Substitutions in an antibody against a Campylobacter metal-transporting ATPase

The target was the cadmium, zinc and cobalt-transporting ATPase of Campylobacter, possibly a single domain of it: MCKKFTLKNLECANCASKMEEQISKINGVQSVSINFITTKMKLNYDENMEDEILNRCQSIISKIEPNTIMEIL

The starting antibody Fv, with its heavy chain (HC) and light chain (LC) each numbered sequentially, was: VH: QVQLQETGGGLVQPGGSMKISCVTSGFTDNIDWPSWVRQSPGKGLEWVAEIQSKPYGYTTYYAPSVKGRFTVSRDDSQNMVYLQMNNLRAEDTGIYYCAQVNVILRSMRYWGQGTTVTVSS VL: DIVLTQTPLTLPVSPGQRATISCRASQSVLKGSTTYLNWYQQKPGQPPKLLVHANNRRFSGVPARFSGSGSGTDFTLTIHPVEPEDFATYYCQQTVKNPYTFGGGTKLEIK

This is the structural model for those sequences.
């Protein structure tokens, strides 16, 4: 499964790099790419684990940058 | 484990007020939020109100049937969500559920057991 | 408001058969690339339980015999094969816009 997201209020490039690194380690995530300039995230993942993976993604993002909101495109 | 439990239901007269509560556990405090859904034999399931989590600005939404009469609020320090119901009507009678709304897919993944509100003379 | 019309109101089936439940929306439930149509199961005395969200995505722990499908404004929940524990009431729900709304329900009954 491949889905794209907007990361609203993403304001820190180092935070984006930390988010990308931590999200890449989630069980069932095949690849992740966060573009700080466009504020887009591309996520490839196991669709059978979708609910857990997307929850973990938003949790990681919120821990690193509390005002950043993950919105599905 | 995500768990939700509603309390505070009971019998109330038309025009009266009642406050019901939902205690939550296992939520990620900064992501998903509870929503109130009611059920009656005549109307089935009806979404009532929600208050979004802190990252989403604590924004509130109400069904047209309750707007202006009901107020939703939350206390994150106690993992509580409240529904203040004023000017109650017979048609507000039902089982009130608290359910966890997934912020990404907007599905109600986990539900409490419900609390019954009866509006009758 | 988006009205969801479920048919049939009552669906008699035998265990082992296929059950097909329809949900028709008065407006599109698509936003971006996501279809905000969910399906719930409810047994007497219990809260609803999520089966399917985003049209065709089974929730965690839901058996593969449950599948959602559809597009535009016409959606179906299919149960195949029907098991004895599947006799319950099924509701569709849209969450594309507030107020979120539910269908009127379809009662799956033993034939």

All structures and binding effects described here were computed, and none was measured.

The first candidate put asparagine in place of HC Ile31, a CDR-H1 residue that lay against the target's helical Gln58 and Ser59. Predicted stability was essentially unchanged, so the starting design remained the template, the best design so far. Asn31 kept Gln58 and traded Ser59 for a hydrogen bond to the target's Ser62, apparently an even exchange.

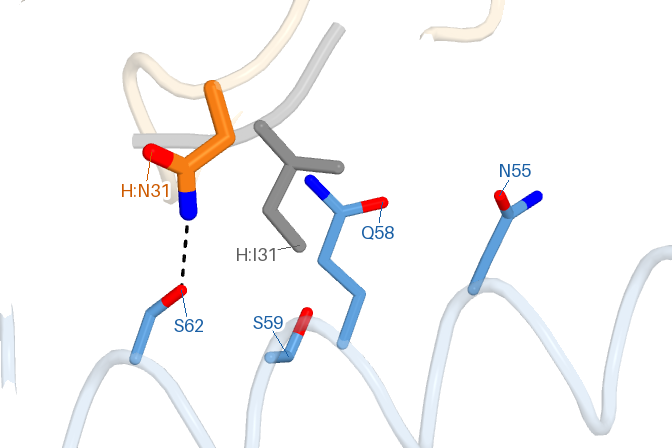
Asparagine in place of HC Ile31 near target Gln58, Ser59 and Ser62, with the old side chain gray, the new one orange and target residues blue. Each close-up shows one of several predicted models, with close polar atoms joined by dashes; the text goes by what most predictions agree on, which may be fewer bonds.

Next came tyrosine in place of HC Ile31, with methionine in place of HC Tyr56, which rested on the target's Ile69 from CDR-H2. The pair was predicted to destabilize the complex and was dropped. No reliable binding arrangement emerged, so neither substitution could be singled out.

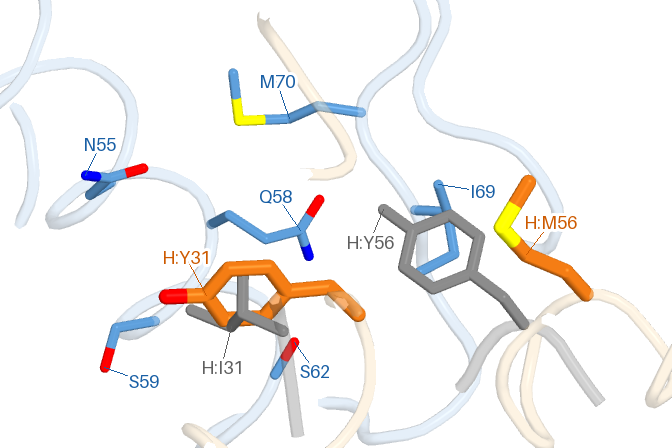
Tyrosine in place of HC Ile31 and methionine in place of HC Tyr56, with target Gln58, Ser59 and Ile69.

In CDR-L1, aspartate was tried in place of LC Ser33, which hydrogen-bonded to the backbone of the target's Leu73. Predicted stability hardly moved, and the template stood. Asp33 only grazed Leu73, but a new bond from the LC Ser60 backbone to the target's Asp51 may have compensated.

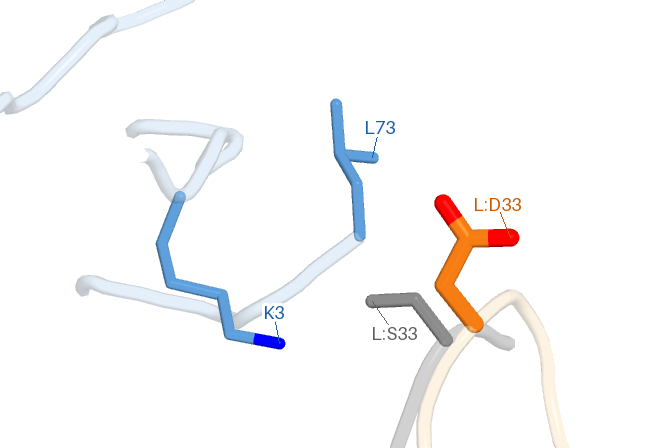
Aspartate in place of LC Ser33, with target Lys3 and Leu73.

Histidine then went in place of HC Asn102, a CDR-H3 residue hydrogen-bonded to the target's Asn55. This was predicted to stabilize the complex greatly, and the candidate became the template. His102 bonded to the backbone of the target's Asp51 and lay against Asp51, Leu54 and Asn55. Its ring probably covered more of the helix while still offering a polar group. Nearby, HC Asp32 took over the bond to Asn55, and HC Asp29 formed a salt bridge with the target's Lys63.

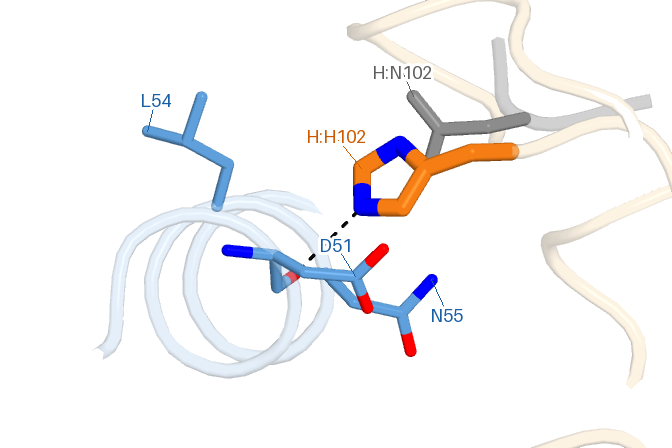
Histidine in place of HC Asn102, with target Asp51, Leu54 and Asn55.

The following candidate carried asparagine in place of LC Thr34, which bonded to Lys3 and touched Ile72 on the target's strands. The complex was predicted to be stabilized, making this the new template. Asn34 kept Ile72 but lost the Lys3 bond, while LC Phe59 regained a contact with the target's Asp51. These contacts did not clearly explain the gain.

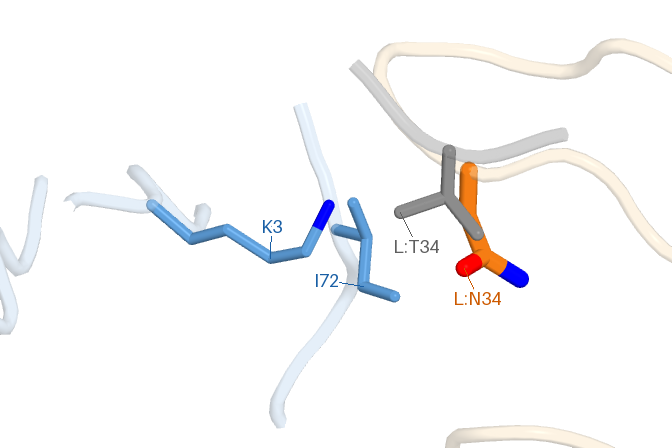
Asparagine in place of LC Thr34, with target Lys3 and Ile72.

Aspartate in place of HC Tyr56 was combined with tyrosine in place of LC Ser60. Tyr56 had bonded to the target's Gln58 and covered Ile69, whereas Ser60 had no lasting contact. Together they were predicted to destabilize the complex, and neither was kept. Asp56 scarcely reached Ile69, and Tyr60 found no steady partner. A short, charged side chain plausibly suited the nonpolar Ile69 poorly, though its effect was not isolated.

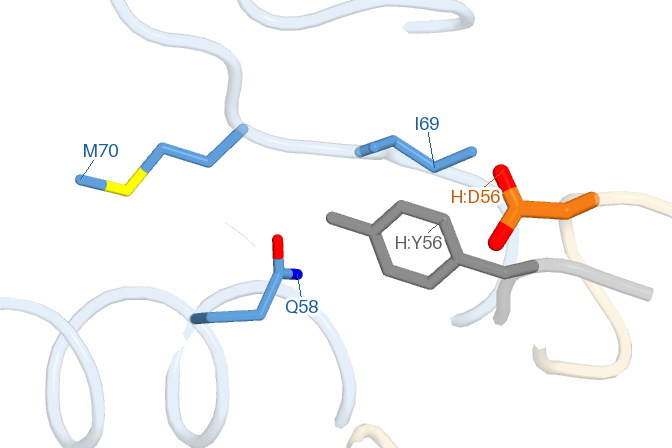
Aspartate in place of HC Tyr56, with target Gln58, Ile69 and Met70.

Another candidate had valine in place of HC Ile104, which sat against the target's nonpolar Leu54, Met70 and Ile72, and threonine back in place of LC Asn34, beside Ile72. A large destabilization was predicted, and the template was retained. Both new residues kept those partners, but the target's Asp51 lost HC Leu105 and LC Phe59, and its Lys3 lost a bond to the LC Ser33 backbone. Undoing the earlier gain at LC 34 probably contributed.

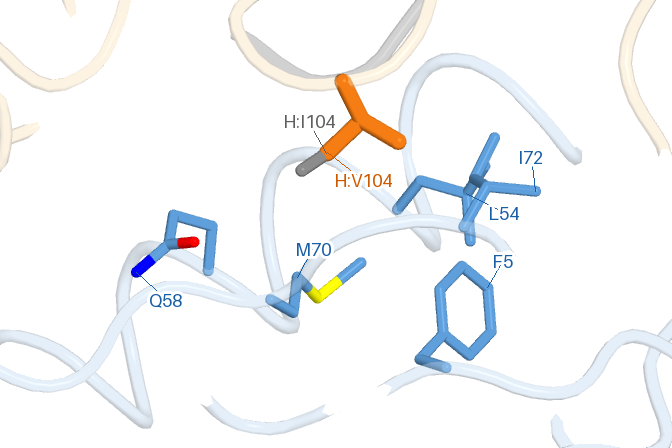
Valine in place of HC Ile104, with target Leu54, Met70 and Ile72.

Threonine was next put in place of HC Leu105, which lay along the target's Glu50, Asp51 and Leu54. This substitution was predicted to destabilize the complex severely and was discarded. No dependable pose was found, but a shorter, more polar side chain presumably could not cover the helix as leucine had.

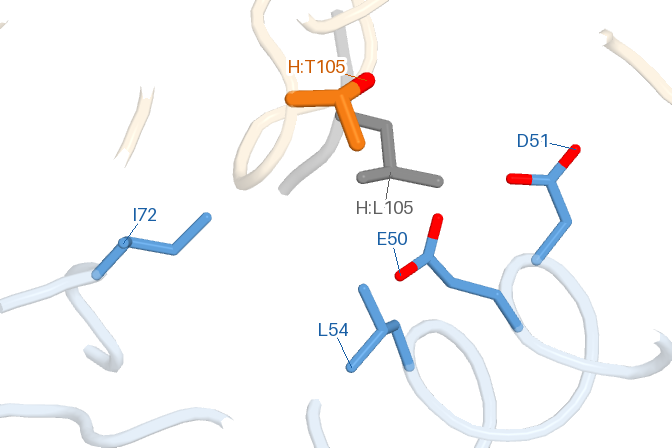
Threonine in place of HC Leu105, with target Glu50, Asp51 and Leu54.

Phenylalanine in place of HC Ile104 again altered the residue facing the target's Leu54, Met70 and Ile72. The prediction was a strongly destabilized complex, so isoleucine stayed. Phe104 kept those contacts and added the target's Gln58, yet HC Asp29 and Ile31 lost the target's Lys63 and Ser59, respectively. The bulky ring may have displaced CDR-H1, outweighing the contacts gained.

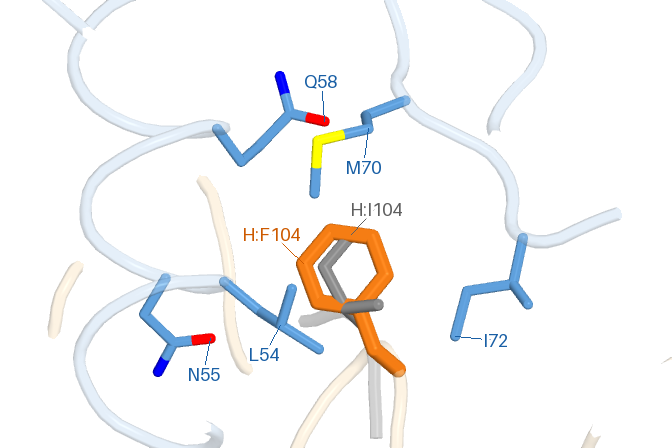
Phenylalanine in place of HC Ile104, with target Leu54, Gln58, Met70 and Ile72.

Valine in place of HC Ile31, which touched the target's Gln58 and Ser59, was paired with tyrosine in place of LC Phe59, which touched its Asp51. Predicted stability stayed level, as did the template. Val31 preserved isoleucine's contacts, while Tyr59 merely brushed Asp51. The HC Asp29 salt bridge also disappeared, suggesting that it was dispensable.

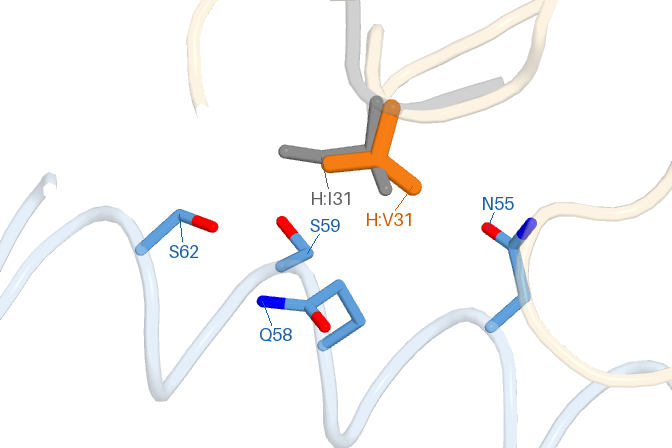
Valine in place of HC Ile31, with target Gln58 and Ser59.

Lysine was then tried in place of LC Ser33, which by now bonded through its backbone to the target's Lys3 and Leu73, and through its hydroxyl to the Leu73 backbone. It was predicted to destabilize the complex and was not adopted. Lys33 leaned on Leu73 with none of those bonds. Since aspartate had been tolerated on an earlier template, lysine's length or its positive charge near Lys3 may have been responsible.

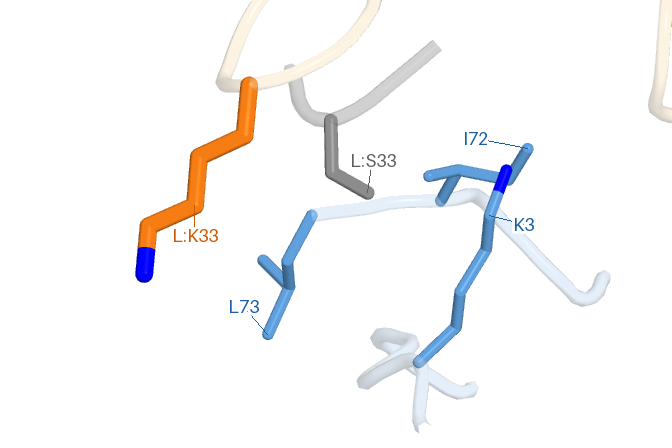
Lysine in place of LC Ser33, with target Lys3, Ile72 and Leu73.

Valine in place of HC Ile104 returned, now with isoleucine in place of LC Asn34. Both old residues had touched the target's Ile72, and Ile104 also its Leu54 and Met70. No appreciable change in stability was predicted, and the template held. Val104 retained only Leu54, while Ile34 lay against the target's Lys3 and Ile72, perhaps making up the lost nonpolar contact. The cost of valine thus seemed to depend on its partner at LC 34.

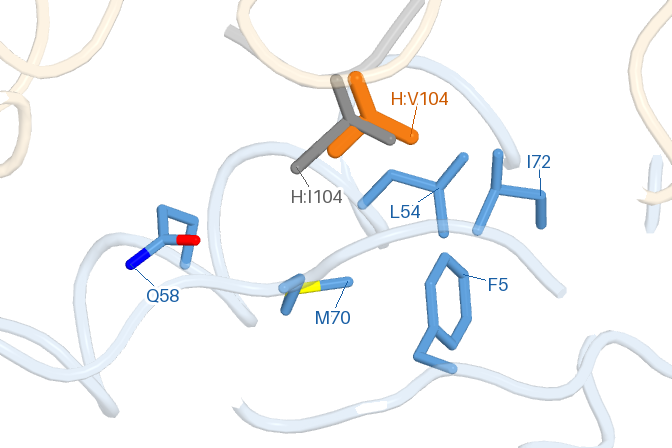
Valine in place of HC Ile104, with target Leu54, Met70 and Ile72.

Glycine in place of LC Ser33 removed the side chain from the residue bonded to the target's Lys3 and Leu73. The effect was predicted to be neutral, and serine remained. Gly33 kept the bonds made by its backbone, implying that the hydroxyl added little.

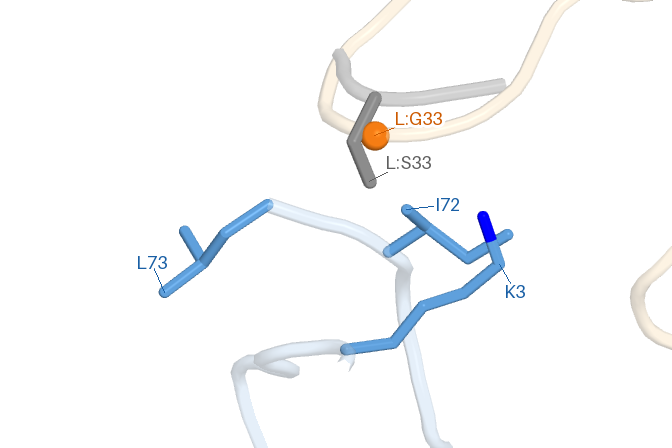
Glycine in place of LC Ser33, with target Lys3 and Leu73.

Back in CDR-H3, methionine went in place of HC Ser107, which only skimmed the target's Asp51. The candidate was predicted to be about as stable as the template and was set aside. Met107 reached Asp51, but a nonpolar side chain probably had little to offer a carboxylate.

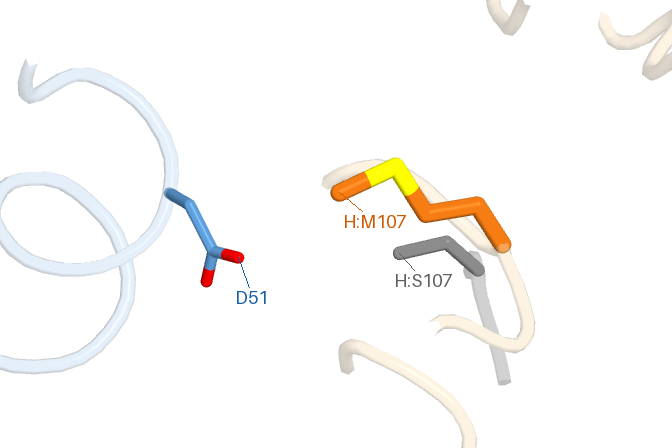
Methionine in place of HC Ser107, with target Asp51.

Glutamate was put in place of HC Asp32, a hydrogen-bond partner of the target's Asn55. Neither stabilization nor destabilization was predicted, and the template was unchanged. The longer Glu32 lost that bond and hardly met the target's Gln58, while HC Asp29 lost contacts with its Ser59 and Lys63. Why these losses cost so little was unclear.

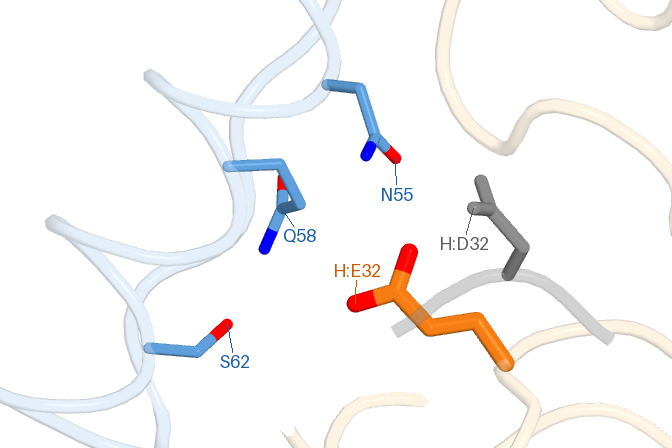
Glutamate in place of HC Asp32, with target Asn55 and Gln58.

Asparagine in place of HC Asp32, bonded to the target's Asn55, came with lysine in place of HC Ser107, at the fringe of its Asp51. This pair was predicted to stabilize the complex, and both were kept. Asn32 preserved the Asn55 bond, and Lys107 formed a salt bridge with Asp51. Matching this acidic surface with a positive charge, while shedding a negative one, plausibly helped, although neither substitution was tested alone.

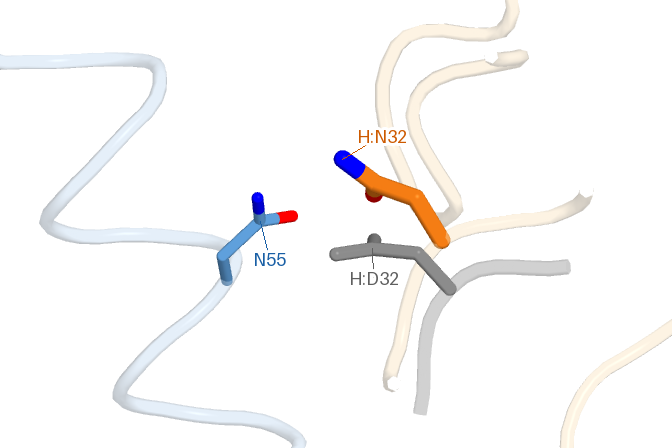
Asparagine in place of HC Asp32, with target Asn55.

That candidate was the best overall. Carrying HC Asn32, His102 and Lys107 and LC Asn34, it was predicted with a confidently modelled interface to form a far more stable complex than the starting design: VH: QVQLQETGGGLVQPGGSMKISCVTSGFTDNINWPSWVRQSPGKGLEWVAEIQSKPYGYTTYYAPSVKGRFTVSRDDSQNMVYLQMNNLRAEDTGIYYCAQVHVILRKMRYWGQGTTVTVSS VL: DIVLTQTPLTLPVSPGQRATISCRASQSVLKGSNTYLNWYQQKPGQPPKLLVHANNRRFSGVPARFSGSGSGTDFTLTIHPVEPEDFATYYCQQTVKNPYTFGGGTKLEIK

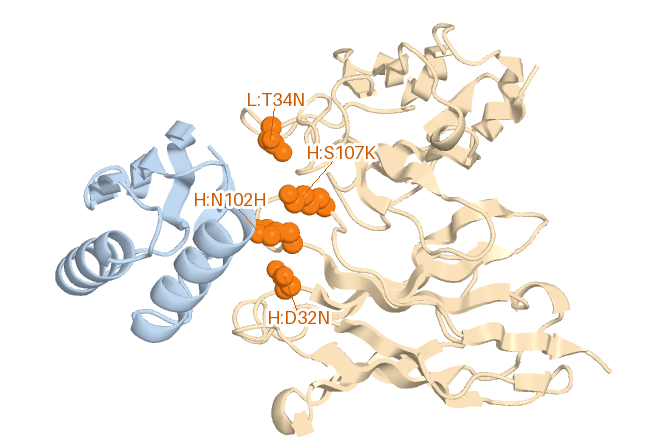
The whole final complex, with the target pale blue, the binder pale orange and side chains that differ from the start as orange spheres.

The predictions favored histidine at HC 102 against the target's helix around Asp51 and Asn55, and medium-sized aliphatic residues beside it: HC Ile104 on the target's Leu54, Met70 and Ile72, and HC Leu105 on its Glu50 and Leu54. Positive side chains suited the target's acidic patch, with HC Lys107 and Arg109 meeting Asp51, and LC Arg57 meeting Glu47 and Glu50. The best design also held a tyrosine at HC 56 over the target's Ile69, an asparagine at HC 32 bonded to its Asn55, and another at LC 34 beside its Ile72. Modest side chains were tolerated at HC 31 and LC 33. The predictions disfavored phenylalanine at HC 104, threonine at HC 105 or LC 34, lysine at LC 33, and both pairs that removed HC Tyr56.